A tryptophan near the start of the chain sits on a β-strand of our target, the CRISPR-associated endonuclease Cas2 from Micromonosporaceae, in a site made of strands, a helix and several loops. We follow a 91-residue minibinder through rounds of mutation against this site. All structures and verdicts come from calculation, and none has been checked by experiment.

Target sequence: MQPSWWTVTFDLPDDRDRRQLTTLLRRHGVRVLYSVFTIHIGDAHLDRLLAASAERFTGGGHLLALPSCPDCETAGYGVPLEVLPEQGWAGW

Starting binder: MVKAVKVKKGGAYYIDSDGNIYEVDKGDSTDEKVKEFLDKILESKGSEEALEILELLAHIMLAYANSDDEKYKKLGKKILEVIIKIIKEYS

This is the structural model for those sequences.
Amino acid sequence: MQPSWWTVTFDLPDDRDRRQLTTLLRRHGVRVLYSVFTIHIGDAHLDRLLAASAERFTGGGHLLALPSCPDCETAGYGVPLEVLPEQGWAGW
Amino acid sequence: MVKAVKVKKGGAYYIDSDGNIYEVDKGDSTDEKVKEFLDKILESKGSEEALEILELLAHIMLAYANSDDEKYKKLGKKILEVIIKIIKEYS
Repeated sequence: MQPSWWTVTFDLPDDRDRRQLTTLLRRHGVRVLYSVFTIHIGDAHLDRLLAASAERFTGGGHLLALPSCPDCETAGYGVPLEVLPEQGWAGW
Repeated sequence: MVKAVKVKKGGAYYIDSDGNIYEVDKGDSTDEKVKEFLDKILESKGSEEALEILELLAHIMLAYANSDDEKYKKLGKKILEVIIKIIKEYS
């Protein structure tokens, strides 16, 4: 029920596929690199996002979704929180 | 050919180029799927961006490998090992 944090990285050659995926990811989190997002999303929503992505890899692609470890303070602090300026990508 | 996976908190997931969905911390071929993904990132993104992604993932996986939660610890150790192998091959 409760959303949790995920790190999503991807390689989608087709521009339309990539725009659709990043539009969905922006609703749930922030971009940390060109092809990497950190998102706060519930399991059911992520399930639908992954399924939709798998159906839409029309030009091929790869996606890795890793569950964030909030209790992993040292690296979590040093990577997800430190590389995510809270308003750094305009916040909008 | 779409394969559905029910996402669970704490699991890791990979989608391959054919649209198949795998849970990364299950099955015998987890290391191969992660390596496939990372090799593809290196092939498609130019070396500067690819290294940024690898460095980010390595920091995350190192934190997981130090976790008291066995699920994260196992995941972190597996993926970090793959990242290190790739870095050695790249350099």

At the outset, the binder's first strand pairs with the target's, with backbone hydrogen bonds from binder Tyr13, Ile15 and Ser17 to target Ala65, Leu63 and Gly61. Binder Val7 and Tyr13 rest against the tryptophan, Trp6, while the binder's helices reach toward target Asp11, Leu33 and Pro67. Every mutation below is in the binder, and the starting design is the first running best.

Round 1 makes p.Lys40Gly/p.Leu56Phe. Lys40 lies against target His62, and Leu56, in the second helix, against target Leu33 and Val36. The result is a better predicted binder and becomes the running best. Gly40 only grazes target Asp11, while Phe56 keeps the leucine's partners and adds target Thr7 and Val32. The ring plausibly covers this largely nonpolar patch more fully, though this round cannot separate the two mutations.

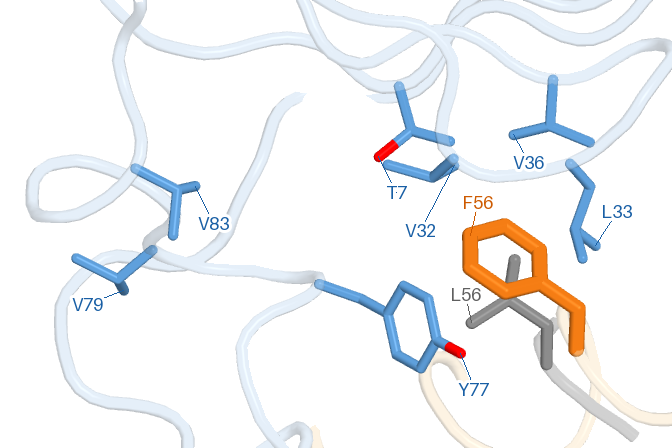
The p.Leu56Phe site, with the old side chain gray, the new one orange and target residues, including Thr7, Val32, Leu33 and Val36, blue. Throughout, dashed lines are the polar contacts of just the one model drawn; the text counts only contacts that most of the models share.

Round 2 tries p.Gly19Leu in the second strand, where the glycine just brushes target Ala54. This is a far poorer predicted binder. Leu19 finds no lasting partner, the pose shifts, and binder Val7 loses target Trp6, Asp43 and Leu46, although new backbone hydrogen bonds appear elsewhere. Glycine permits backbone shapes that leucine resists, so the damage may begin in the binder's own fold.

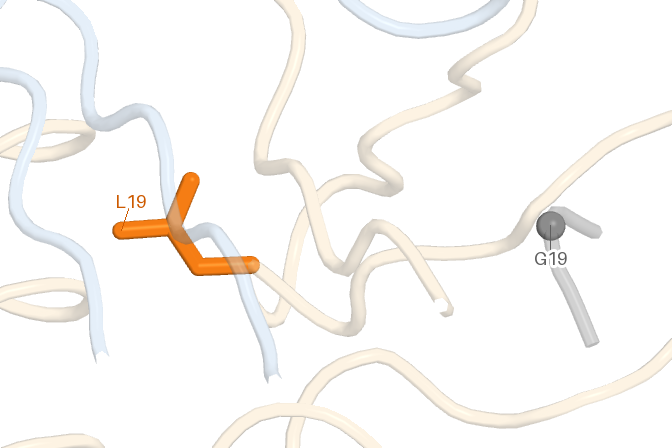
The p.Gly19Leu site, with the old binder overlaid on the new pose and no target residue near enough to draw.

In round 3, p.Phe56Val replaces the ring that spans target Thr7, Val32, Leu33 and Val36. A poorer predicted binder results. Val56 keeps only Leu33 of these, and both it and binder Ile60 pick up target Tyr77. As a lone mutation, it shows that position 56 matters, probably because a short side chain cannot cover the patch.

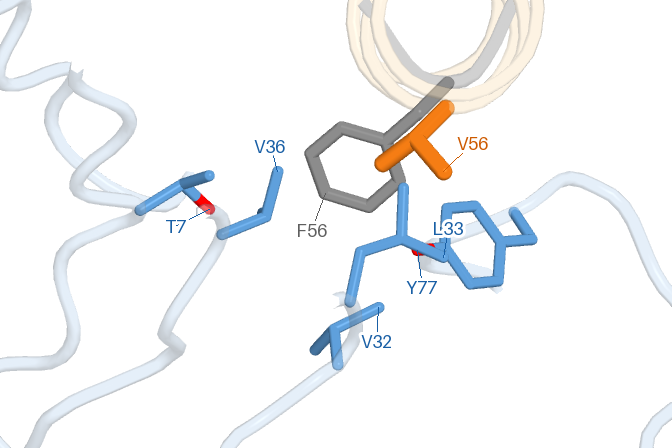
The p.Phe56Val site beside target Thr7, Val32, Leu33, Val36 and Tyr77.

Round 4 brings p.Tyr64Asn. The tyrosine, in the second helix, lies along the target's Pro67 to Cys69 and hydrogen-bonds to the backbone of Pro67 and Cys69. The variant is a better predicted binder and is carried forward. Asn64 gives up the packing but keeps the hydrogen bonds. Binder Ile53 and Ser67 now meet target Val36 and Cys69, while binder Tyr72 loses its bond to target Ser68. A compact amide may satisfy this loop's backbone while letting the helix settle closer.

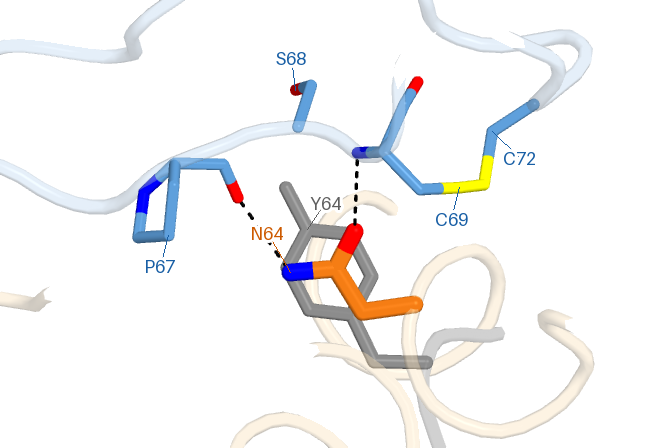
The p.Tyr64Asn site with target Pro67, Ser68, Cys69 and Cys72.

Round 5 tests p.Gly11Glu at a loop position that skims target Trp6, Ala65 and Pro67. Predicted binding is about the same, so the running best stands. Glu11 only skims Trp6 and Pro67, and binder Lys9 loses its backbone bond to target Asp43. The new charge seems to have no partner.

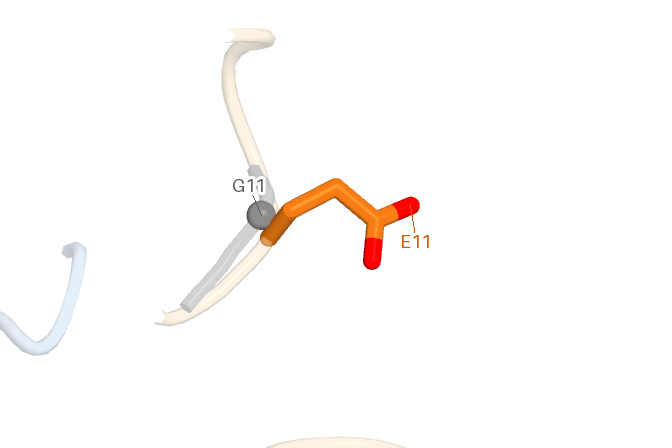
The p.Gly11Glu site, with no target residue close enough to show.

Round 6 combines p.Tyr14Met/p.Ser17Glu/p.Leu57Met/p.Met61Glu. Tyr14 hydrogen-bonds to target His62 and packs against it and Leu64; Ser17 pairs with target Gly61. Leu57 lightly touches target Thr7, Thr9 and Leu66, and Met61 rests on that same Leu66. The design is neither a better nor a poorer predicted binder and is set aside. Met14, Met57 and Glu61 make only glancing contacts, while Glu17 keeps the backbone pairing and adds His62. Gains elsewhere, including a hydrogen bond from binder Glu49 to target Ser35, may offset the losses.

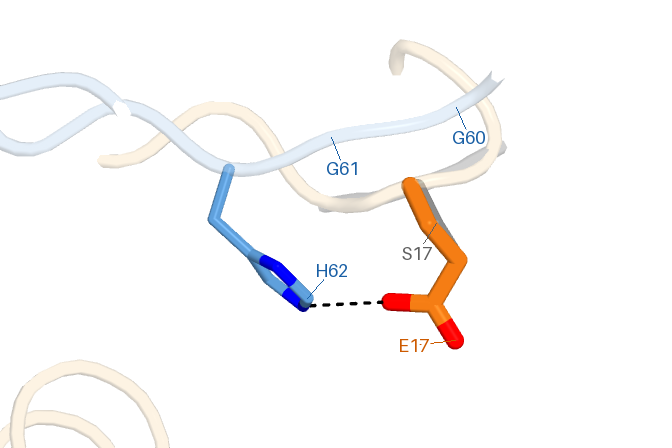
The p.Ser17Glu site next to target Gly60, Gly61 and His62.

Round 7 introduces p.Ala63Arg, where the alanine sits against target Cys72 and Thr74. The prediction hardly moves, and alanine stays. Arg63 keeps Cys72 and hydrogen-bonds to its backbone but loses Thr74. Restraining such a flexible side chain may cost about what the bond earns.

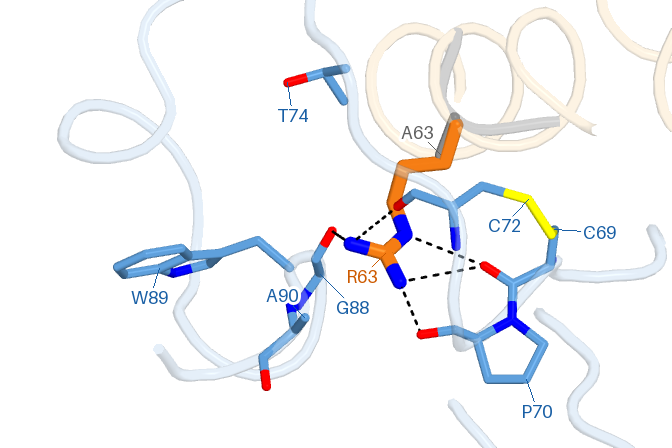
The p.Ala63Arg site near target Cys69, Cys72 and Thr74, with the old binder overlaid on the new pose.

Round 8 makes p.Tyr72Asn in the third helix, where the ring lies along the target's Pro67 to Pro70. This gives a poorer predicted binder. Asn72 barely reaches Pro67, Ser68 and Pro70. Aromatic rings pack well against prolines, and that broad contact is probably what is missed. Compare round 4: the same substitution fares differently where it leaves no hydrogen bonds to hold the loop.

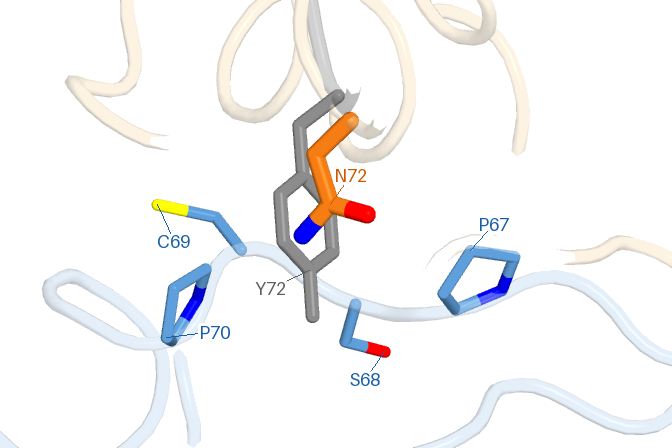
The p.Tyr72Asn site facing target Pro67, Ser68, Cys69 and Pro70.

Round 9 pairs p.Lys8Asn/p.Met61Trp. Lys8 grazes target Trp6 and Asp43, and Met61 packs against target Leu66. Together they make a poorer predicted binder. Asn8 grazes the same residues and Trp61 adds target Pro67, but binder Tyr14 loses target Leu64. The bulky ring may disturb nearby packing, though either mutation could be responsible.

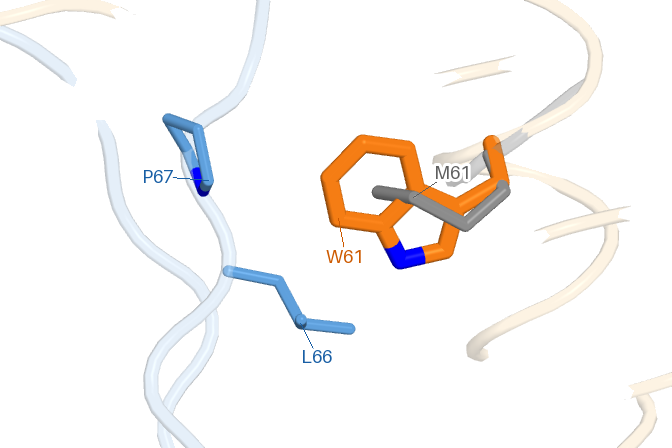
The p.Met61Trp site with target Leu66 and Pro67.

In round 10, p.Glu52Asp/p.Leu57Val shortens two lightly engaged side chains, Glu52 near target Leu33 and Leu57 near target Thr7, Thr9 and Leu66. The design is a comparable predicted binder and is not kept. Asp52 settles on Leu33, and Val57 only brushes Leu66. Binder Tyr14 loses its bond to target His62 at no evident net cost, which suggests that this bond is dispensable.

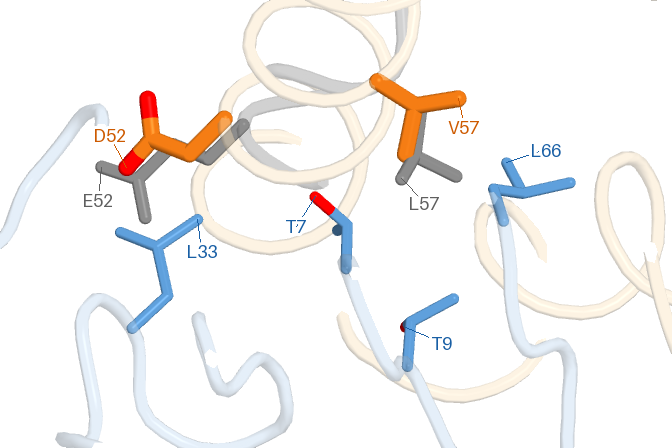
The p.Glu52Asp/p.Leu57Val sites with target Thr7, Thr9, Leu33 and Leu66.

Round 11 applies p.Ala12Trp/p.Met61Tyr. Ala12 skims the target's Ala65 to Pro67, and Met61 rests on target Leu66. The outcome is a poorer predicted binder. Both new rings pack against Leu66 and Pro67, and Tyr61 hydrogen-bonds to their backbone. However, binder Lys9, Tyr14 and Phe56 lose contacts with target Asp43, His62 and Thr7, respectively. Two large rings on one spot may lever other parts of the interface apart.

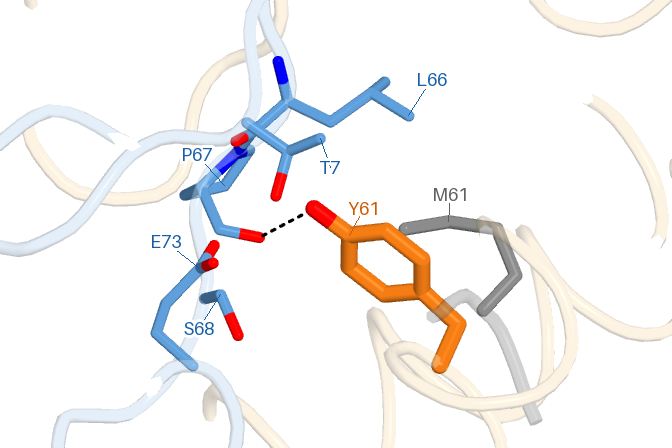
The p.Met61Tyr site near target Leu66, Pro67 and Ser68.

Round 12 tries p.Ser17Asn, at a residue whose backbone pairs with target Gly61. Predicted binding is essentially unchanged, and serine remains. Asn17 keeps the pairing, adds a hydrogen bond to the Gly61 backbone and touches target Gly60. With serine, glutamate and asparagine all tolerated, the backbone appears to do the work here.

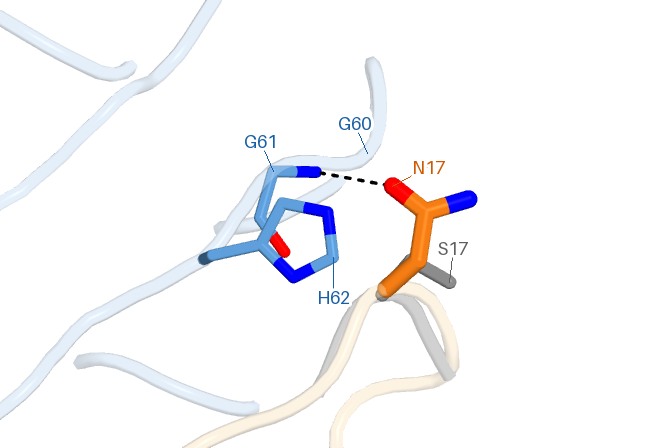
The p.Ser17Asn site beside target Gly60, Gly61 and His62.

Round 13 makes p.Tyr14Trp/p.Lys45His/p.Glu49Asp/p.Met61Phe. Tyr14 engages target His62 and Leu64, and Lys45 forms a salt bridge with target Asp11 and a hydrogen bond to Ser35. Glu49 grazes target Tyr34 and Ser35, and Met61 meets target Leu66. The combination is a poorer predicted binder. Trp14 retains only packing against His62, His45 keeps Ser35 and gains Tyr34 but loses the salt bridge, and Asp49 falls out of contact. Phe61 stays on Leu66, while binder Phe56 loses target Thr7. Blame cannot be assigned, but this is another losing design with a ring at position 61.

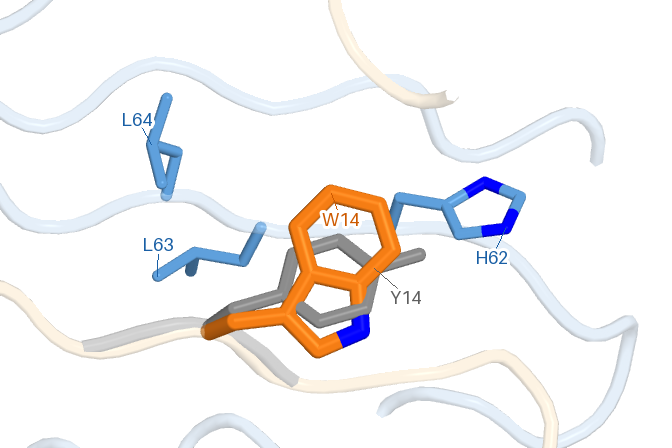
The p.Tyr14Trp site over target His62, Leu63 and Leu64.

Round 14 changes four loop residues, p.Lys3Arg/p.Ala4His/p.Ala12Val/p.Asp68Lys. Of these, only Ala12 regularly touches the target, lightly, from Ala65 to Pro67. A better predicted binder emerges and takes over as the running best. Arg3 remains free, His4 brushes target Asp47 and Ala51, Val12 packs against target Leu66, and the Lys68 backbone hydrogen-bonds to target Asp71. Binder Ile15 also gains target Ser53. Valine may fill a small gap, and lysine may suit the acidic neighbor better than aspartate, but no mutation is tested alone.

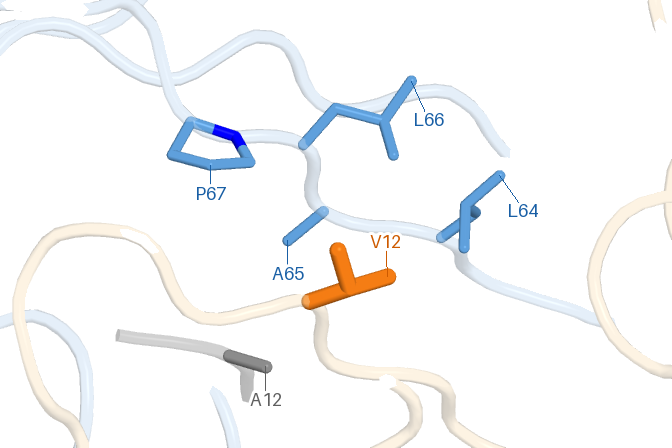
The p.Ala12Val site with target Leu64, Ala65, Leu66 and Pro67.

Round 15 repeats p.Ala63Arg on this new background, where the alanine only skims target Cys69 and Cys72. It is an equivalent predicted binder and is not adopted. Arg63 lies against target Cys72 and Tyr77, while binder Ile15 loses target Ser53. Arginine's different partners in the two rounds suggest that it has no well-defined niche.

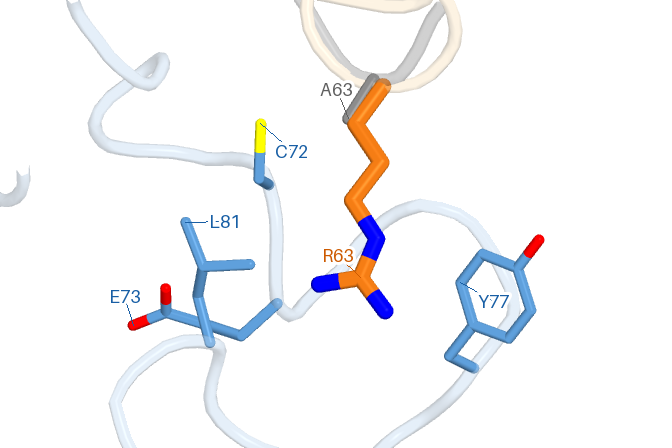
The p.Ala63Arg site near target Cys72, Glu73, Tyr77 and Leu81.

Round 16 makes p.Lys6Arg/p.Glu55Asp/p.Phe56Tyr/p.Ile79Val. Lys6 grazes target Asp47, Glu55 has no steady partner, Phe56 covers target Thr7, Val32 and Val36, and Ile79 brushes target Leu66. These conservative swaps yield a poorer predicted binder. Arg6 and Asp55 behave like their predecessors, Val79 loses contact, and Tyr56 keeps the patch and adds target Leu33. The contacts do not clearly explain the drop, though a hydroxyl on a greasy surface is one possible cost.

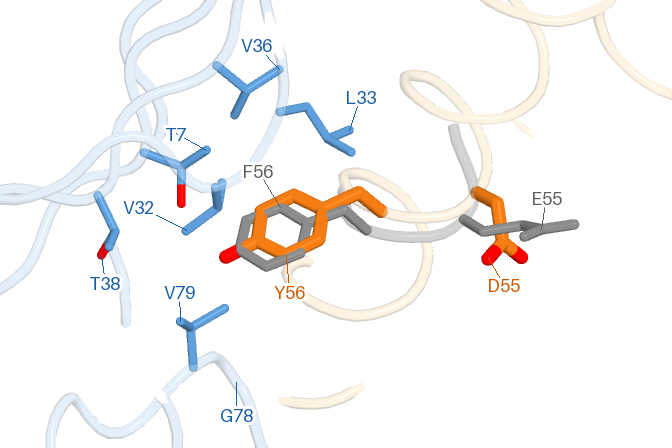
The p.Glu55Asp/p.Phe56Tyr sites with target Thr7, Val32, Leu33 and Val36.

The overall best is the round 14 design, a far better predicted binder than the start, with a confidently modelled interface. It carries p.Lys3Arg/p.Ala4His/p.Ala12Val/p.Lys40Gly/p.Leu56Phe/p.Tyr64Asn/p.Asp68Lys.

Final binder: MVRHVKVKKGGVYYIDSDGNIYEVDKGDSTDEKVKEFLDGILESKGSEEALEILEFLAHIMLANANSKDEKYKKLGKKILEVIIKIIKEYS

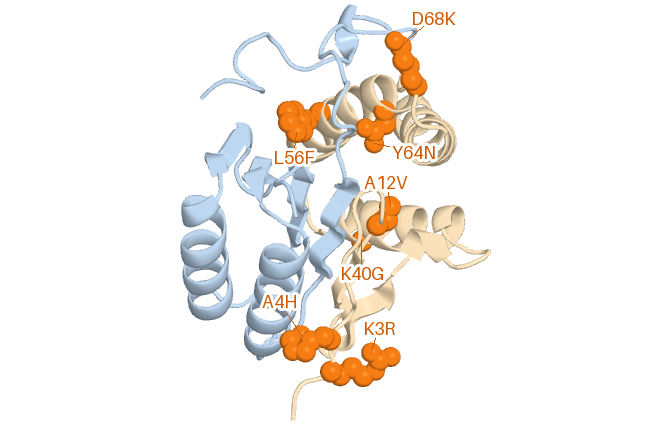
The whole final complex, with the target pale blue, the binder pale orange and side chains that differ from the start as orange spheres.

For this target, the predictions favor a binder strand paired with the target's Gly61 to Ala65, with hydrophobic side chains at binder positions 7, 13, 15 and 21 covering target Trp6 and the helix face around Leu50 and Ala54. Those four positions are never varied, so their case rests on modelled contacts. Direct comparisons favor phenylalanine over valine at binder position 56, against target Thr7, Val32 and Val36. Along the target's Pro67 to Pro70, they favor a small hydrogen-bonding amide at binder position 64 and an aromatic ring at 72. More tentatively, target Leu66 suits moderate nonpolar side chains such as binder Val12 and Met61, and binder Lys68 is welcome near target Asp71.

The predictions argue against replacing binder Gly19 with a bulky residue, against shrinking positions 56 or 72 and, less certainly, against aromatic rings at 61. Extra polar groups at binder positions 11, 17 and 63 bring no predicted gain.